Sequence variants of a minibinder directed at an isochorismatase family protein

The target was an isochorismatase family protein from Hyphomicrobiales.

Target sequence: MSLPTKLVVVMAFDLADNGELAPAFDAVQFDSEERALRSARDLSRKHHGVIAWSRDAEPNIGEYGPPTTIFQSGEIPDME

Starting binder sequence: SKERQRQLFAEQEMKVRFKLSVEAILKDASIQISSDAFEKFLNLPKEEKIEIVRKYFPKQAERFIKVIEAQ

Here is the predicted structure of the unmutated complex.
Amino acid sequence: MSLPTKLVVVMAFDLADNGELAPAFDAVQFDSEERALRSARDLSRKHHGVIAWSRDAEPNIGEYGPPTTIFQSGEIPDME
Amino acid sequence: SKERQRQLFAEQEMKVRFKLSVEAILKDASIQISSDAFEKFLNLPKEEKIEIVRKYFPKQAERFIKVIEAQ
Repeated sequence: MSLPTKLVVVMAFDLADNGELAPAFDAVQFDSEERALRSARDLSRKHHGVIAWSRDAEPNIGEYGPPTTIFQSGEIPDME
Repeated sequence: SKERQRQLFAEQEMKVRFKLSVEAILKDASIQISSDAFEKFLNLPKEEKIEIVRKYFPKQAERFIKVIEAQ
């Protein structure tokens, strides 16, 4: 994969034994928003909450723009 | 609480950002490492990450350290 100009991520969350949200897995990067959207839709059937989001990115200098929500379902942690 | 939720989200995002930044620096420098070594590095404490990059990647150390300290 070449250096991306956009960070595209899917996260999924389940309820832990104590009733708090916990990650179902480590967040996953995708190489396109379309792939992330498909994955998030599939995951939403299996998990308590799912979000797909993107940010413009310059990863080699650690700079990222504001988030854009691609898909959201169920309960997720607050972004801010 | 809302603060714990923000922390949870931030931790997950920072893991992805860090991984992407390290991959970018390595690719830019044409450095190859195994998937196992890469995963081990990602999971080290911050201070150990800094020691490793200074020792093994001195030319890129400042770039790595900037990213490591943003964690």

All structures were computer-generated models, and effects on binding were predicted from them rather than measured.

1. The combination of p.Gln5Lys, p.Phe9Tyr, p.Gln12Ala and p.Val16Leu came out about level with the starting design in the prediction. Binder Tyr9 kept the packing of phenylalanine, reached target Phe13 and hydrogen-bonded to the backbone of target Pro77, while binder Leu16 exchanged target Leu7 for Gln29. Binder Lys5 and Ala12, however, gave up hydrogen bonds to the target backbone at Asp78 and Ala27, respectively. Gains and losses may have cancelled, and the starting design remained the incumbent, the best so far and the basis of the next variant.

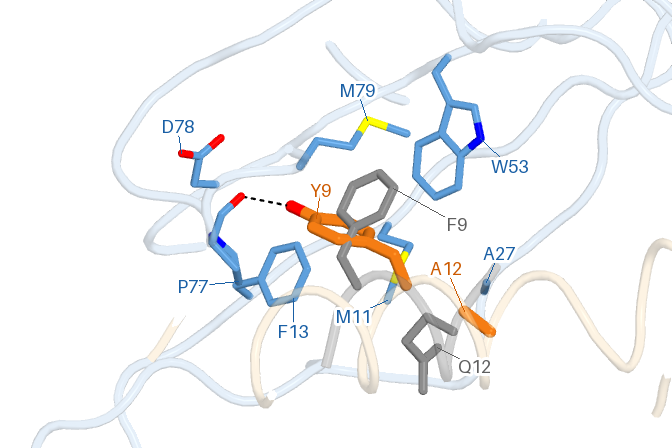
Changes p.Phe9Tyr and p.Gln12Ala near target Met11, Ala27, Trp53 and Pro77, with old side chains gray, new ones orange and target residues blue. These views use one predicted model apiece and draw its polar contacts as dashes; a bond that most other predictions lack is treated as absent in the text.

2. The predicted effect of p.Ser21Thr was neutral. Binder Ser21, in the first helix, had hydrogen-bonded to target Tyr64 and the backbone of target Pro59, whereas threonine only grazed both. The contacts did not explain why losing these bonds was tolerated. The incumbent was kept.

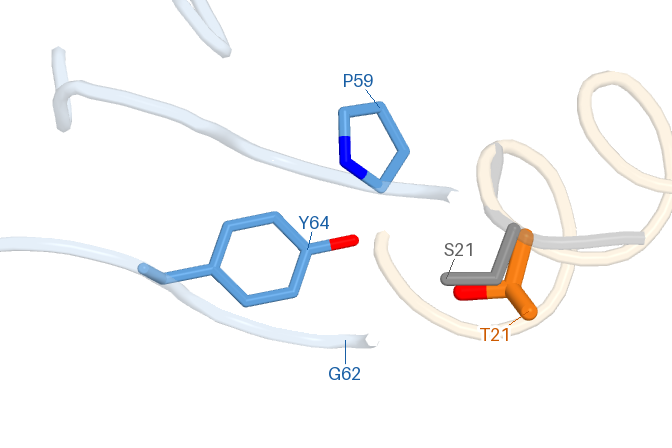
Change p.Ser21Thr beside target Pro59, Gly62 and Tyr64.

3. The p.Arg6Leu variant was expected to bind about as well as the incumbent and was not adopted. Early in the first helix, leucine lost arginine's hydrogen bond to the backbone of target Glu80 but lay against both Glu80 and Asp78. The added packing may have compensated.

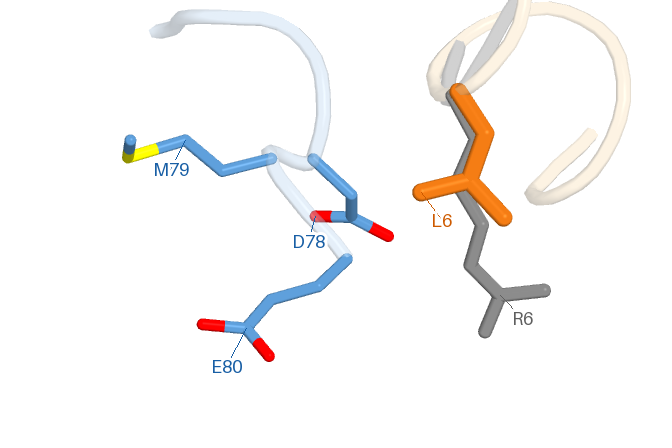
Change p.Arg6Leu beside target Asp78, Met79 and Glu80.

4. Introducing p.Glu13Phe left the prediction essentially unchanged. Binder Glu13 had packed against target Trp53 and Arg55 and formed a salt bridge with the latter. The uncharged ring kept both neighbours and added target Leu7 and Tyr64, suggesting an even exchange of charge pairing for nonpolar contact. Glutamate was retained.

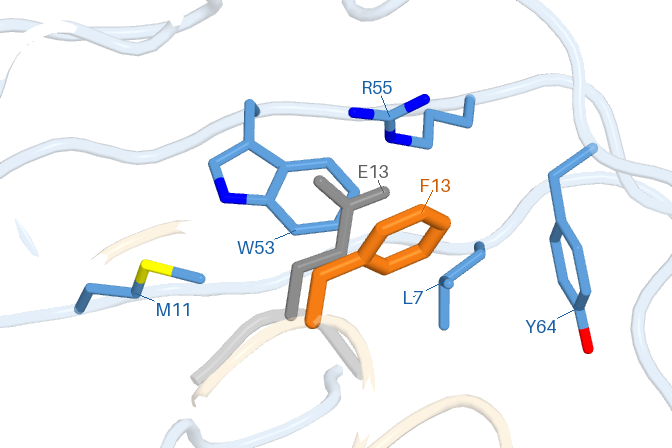
Change p.Glu13Phe among target Leu7, Trp53, Arg55 and Tyr64.

5. Together, p.Arg4Lys, p.Gln12Met, p.Arg17Tyr and p.Lys27Ala had no appreciable predicted effect. Binder Lys4 preserved the salt bridge to target Glu20. Binder Tyr17 replaced a like-charge encounter with target Arg55 by a hydrogen bond and kept its own backbone bonded to target Tyr64. Possibly offsetting this, binder Met12 and Ala27 lost hydrogen bonds to the target backbone at Ala27 and Met1, respectively. The incumbent stood.

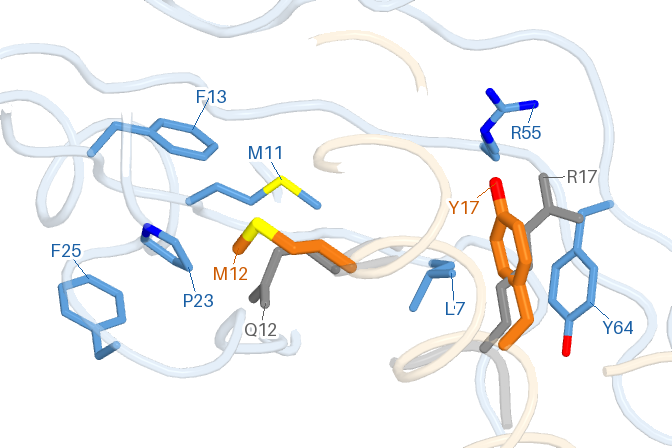
Changes p.Gln12Met and p.Arg17Tyr near target Met11, Phe13, Pro23, Arg55 and Tyr64.

6. The p.Gln5Tyr variant came out ahead in the prediction. In the binder's N-terminal loop, glutamine had rested on target Pro77 and hydrogen-bonded to the backbone of target Asp78. Tyrosine kept the proline contact, added packing against target Leu21 and bonded to that residue's backbone instead. A ring tipped with a hydroxyl probably suited this site because it could span nonpolar side chains while satisfying a backbone polar group. This variant became the incumbent.

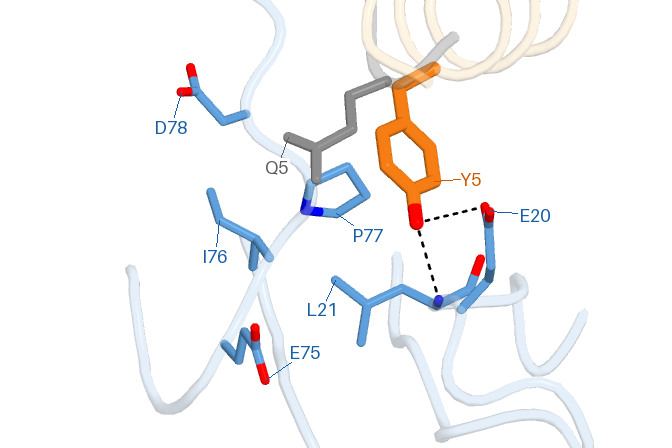
Change p.Gln5Tyr among target Glu20, Leu21, Pro77 and Asp78.

7. With p.Gln12Asn, p.Glu13Phe, p.Ala24Val and p.Lys66Glu, the design was expected to be a far weaker binder. It could not be placed reliably on the target, so its new contacts were unknown. In the incumbent, Gln12 had bonded to the backbone of target Ala27, Ala24 had sat against target Pro59 and Asn60, and Glu13 and Lys66 had formed salt bridges with target Arg55 and Glu63. Charge reversal beside Glu63 was a plausible liability, but no single change could be blamed. The set was discarded.

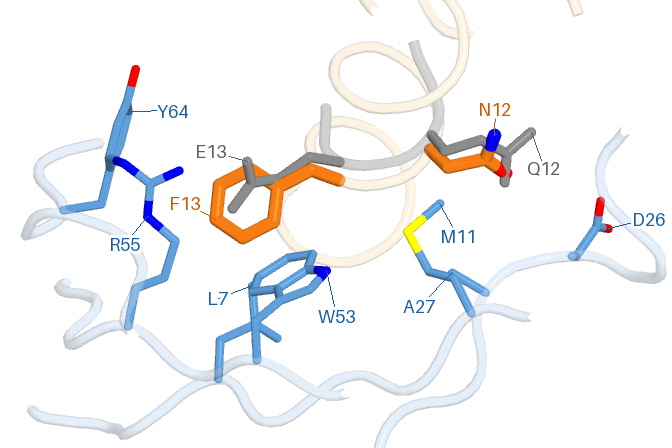
Changes p.Glu13Phe and p.Gln12Asn with target Met11, Ala27, Trp53 and Arg55.

8. For p.Arg6His, the predicted effect was strongly negative. Histidine still lay against target Met79 but lost the hydrogen bond that the incumbent's arginine made to its backbone. Farther away, binder Ile25 left target Asn60, and binder Lys66 lost its bonds to target Ile61 and Glu63. Since leucine had earlier been tolerated without a hydrogen bond, the local loss did not readily explain the result, and the distant losses may have mattered more. Arginine was retained.

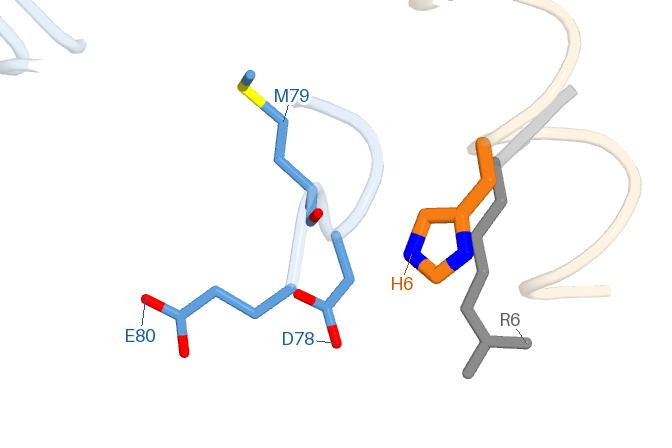
Change p.Arg6His beside target Asp78, Met79 and Glu80.

9. The change p.Leu20Phe gave a design expected to be a stronger binder. From the first helix, leucine had contacted target Leu7 and Pro59. Phenylalanine kept both and extended to target Lys6, Gln29 and Tyr64, suggesting that the larger, flat side chain covered a surface that leucine had only partly occupied. It was carried forward with p.Gln5Tyr in the new incumbent.

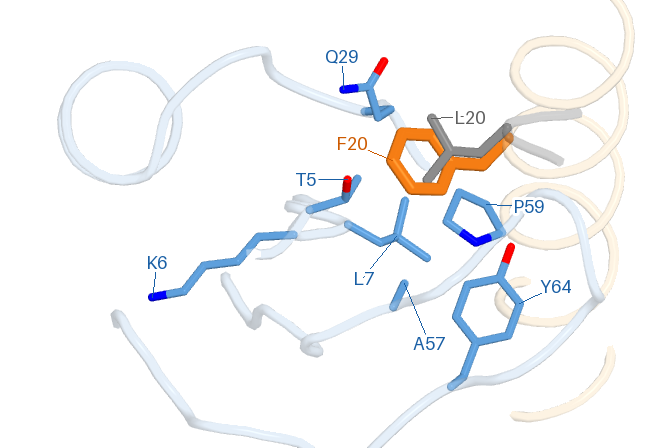
Change p.Leu20Phe among target Lys6, Leu7, Gln29, Pro59 and Tyr64.

10. The prediction placed p.Val16Ile roughly level with the incumbent. Valine had packed against target Leu7, Val9 and Trp53, while isoleucine kept Val9 and otherwise turned toward target Ala27, Val28 and Gln29. The extra carbon apparently redistributed the packing without improving it, and valine stayed.

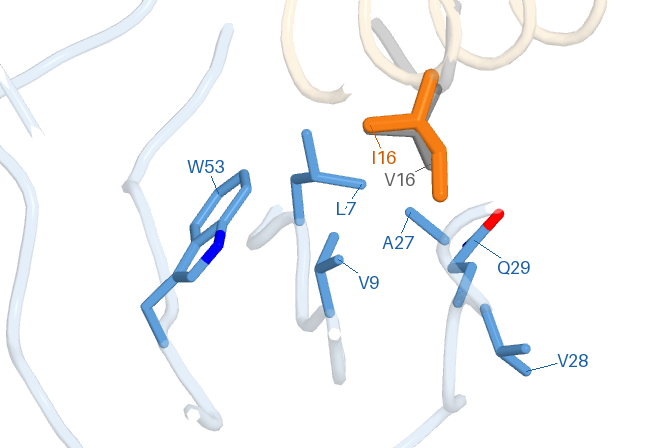
Change p.Val16Ile among target Leu7, Val9, Ala27, Gln29 and Trp53.

11. The p.Arg17Trp variant fell far behind in the prediction and was dropped. Tryptophan removed the positive charge near target Arg55 and still contacted target Tyr64, but the packing against Arg55 and the hydrogen bond from the binder backbone to Tyr64 disappeared. Binder Leu8 and Phe9 also left target Pro77. Tyrosine had preserved the local contacts in variant 5, so the bulkier indole may have disturbed the seating of the helix.

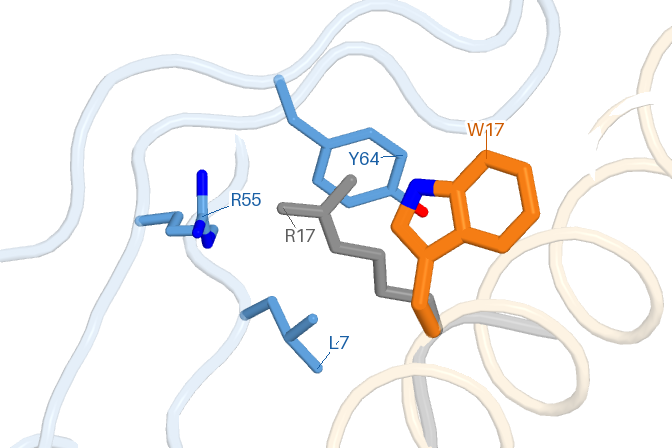
Change p.Arg17Trp beside target Leu7, Arg55 and Tyr64.

12. The change p.Ser21Val had a large negative predicted effect. Valine touched target Pro59 but, having no hydroxyl, could make neither of serine's hydrogen bonds. Threonine had lost those bonds without penalty in an earlier background, so their absence was at most a partial explanation. Here binder Arg17 also lost its packing against target Arg55 and its backbone bond to target Tyr64, as in variant 11, suggesting a wider disturbance. Serine was kept.

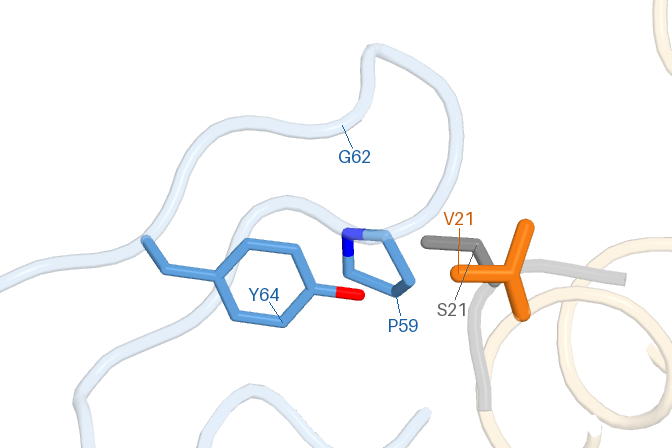
Change p.Ser21Val beside target Pro59, Gly62 and Tyr64.

13. A variant carrying p.Arg6Tyr, p.Gln12Lys, p.Arg63Asn and p.Val67His was expected to be a much weaker binder. Binder Tyr6 lay along target Asp78 to Glu80, and Asn63 and His67, in the binder's fourth helix, bonded to the backbone of target Asn60. Binder Lys12 gained a salt bridge to target Asp26 but lost target Met11 and the bond to Ala27, while binder Leu8 left target Phe13 and Pro77. These central losses may have outweighed the additions, although no change was tested alone. The incumbent was unchanged.

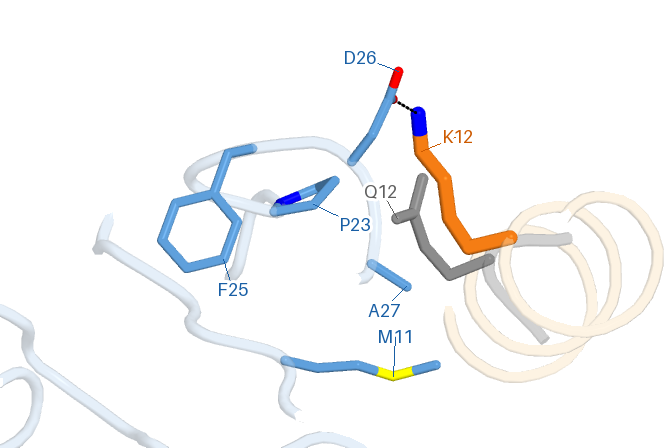
Change p.Gln12Lys near target Met11, Pro23, Asp26 and Ala27.

14. With p.Ser1Arg, the design came out behind in the prediction. The binder's terminal serine had only brushed target Glu20, and arginine made similarly marginal contact with target Gly19. The contacts offered no explanation, and the change was not kept.

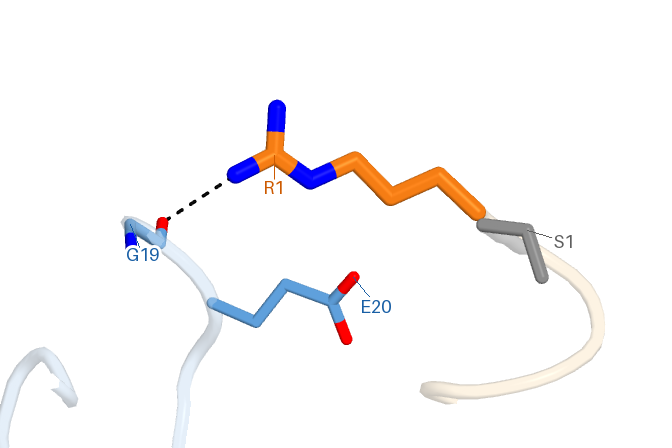
Change p.Ser1Arg near target Gly19 and Glu20.

15. The joint predicted effect of p.Lys2Asn, p.Glu3Lys, p.Arg4Lys and p.Arg63Gln was positive. Binder positions 2 and 3 had made no persistent target contact in the incumbent. Binder Asn2 now hydrogen-bonded to target Glu75, rested on target Pro77 and paired backbone to backbone with target Asp78, which also bonded to the backbone of binder Lys3. Binder Lys4 kept the salt bridge to target Glu20, binder Tyr5 gained a hydrogen bond to the same residue, and binder Gln63 bonded to the backbone of target Asn60. Better anchoring of the loop was a likely contributor, but the credit belonged to the set, which passed whole into the new incumbent.

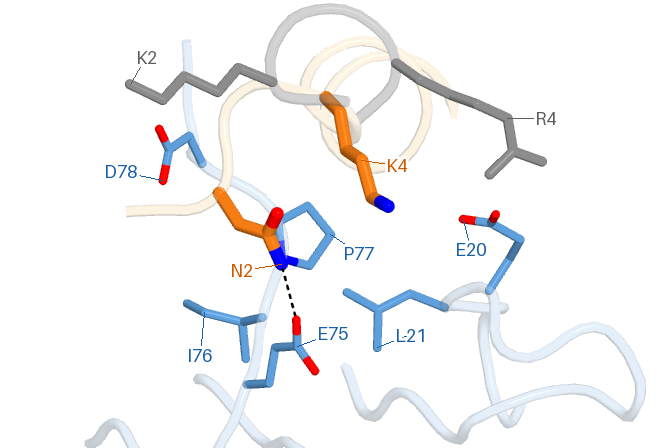
Changes p.Lys2Asn and p.Arg4Lys near target Glu20, Glu75, Pro77 and Asp78, with the old binder superimposed on the new pose.

16. The p.Leu8Phe variant was expected to be a weaker binder. Leucine had nestled among target Phe13, Leu21, Pro23 and Pro77. Phenylalanine reached target Met11 but lost Leu21 and Pro77, and binder Asn2 lost its contacts with target Glu75 and Pro77 and its backbone pairing with Asp78. The ring was possibly too large to sit here without displacing the neighbouring loop. Leucine was retained.

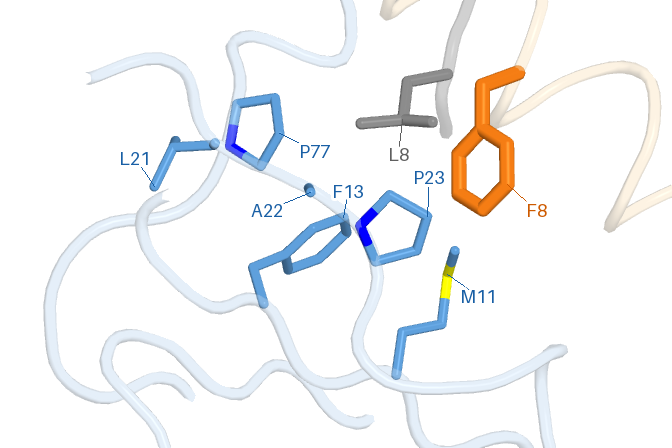
Change p.Leu8Phe among target Met11, Phe13, Leu21, Pro23 and Pro77.

17. Combining p.Asn2His, p.Tyr5His, p.Glu13Trp and p.Ser21Met put the design far behind in the prediction. The two histidines lost their predecessors' hydrogen bonds to target Glu75, Asp78, Glu20 and Leu21. Binder Trp13 packed more widely but gave up the salt bridge to target Arg55, and binder Met21 only skimmed target Pro59, Gly62 and Tyr64. Losing polar anchors at several sites at once probably contributed, although the individual effects could not be separated. The incumbent was kept.

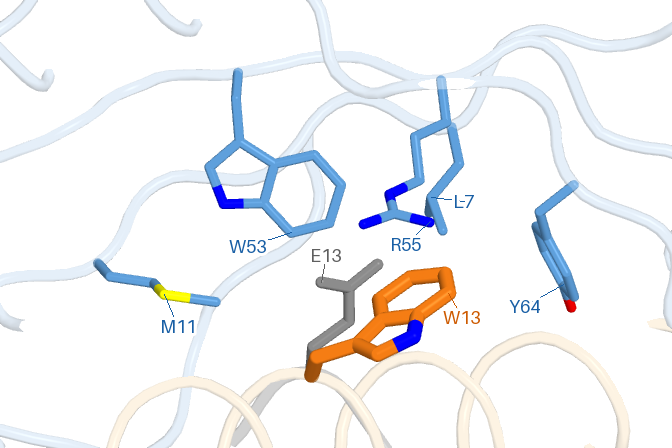
Change p.Glu13Trp among target Leu7, Trp53, Arg55 and Tyr64.

The best design overall was variant 15, which carried p.Lys2Asn, p.Glu3Lys, p.Arg4Lys, p.Gln5Tyr, p.Leu20Phe and p.Arg63Gln. It came out far ahead of the starting design in the prediction, and its interface was modelled with confidence.

Final binder sequence: SNKKYRQLFAEQEMKVRFKFSVEAILKDASIQISSDAFEKFLNLPKEEKIEIVRKYFPKQAEQFIKVIEAQ

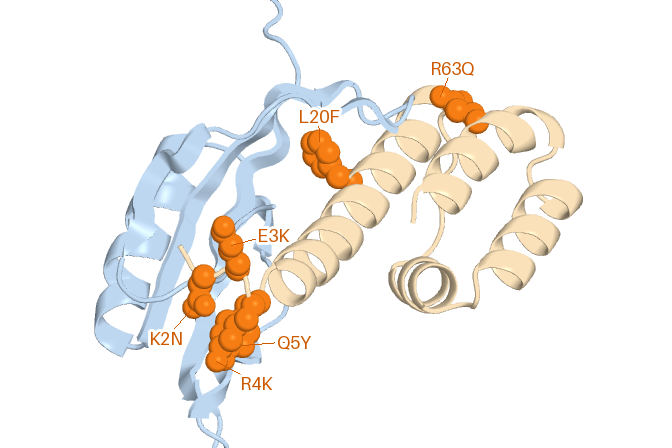
The final complex, with the target pale blue, the binder pale orange and side chains differing from the start shown as orange spheres.

The predictions favored a binder whose first helix lay across the target's strands, with nonpolar side chains matched in size to each site. At binder position 20 this meant phenylalanine against target Leu7, Pro59 and Tyr64, whereas at position 8 leucine was preferred to phenylalanine. Binder Phe9 and Val16 covered the surface around target Val9, Met11 and Trp53. In the binder's N-terminal loop, the predictions favored Tyr5 spanning target Leu21 and Pro77. They also favored binder Asn2, Lys3 and Lys4 facing the acidic target residues Glu75, Asp78 and Glu20, as a set with Gln63 in the fourth helix.

The favored design also kept polar contacts from binder Gln12 to the backbone of target Ala27, from binder Glu13 to target Arg55, and from binder Ser21 and the Arg17 backbone to target Tyr64, although some replacements at these positions were neutral. The predictions argued against arginine at binder position 1, histidine at 6, phenylalanine at 8, tryptophan at 17 and valine at 21. More generally, they favored added bulk only where it extended the packing and left the helix and loop anchored.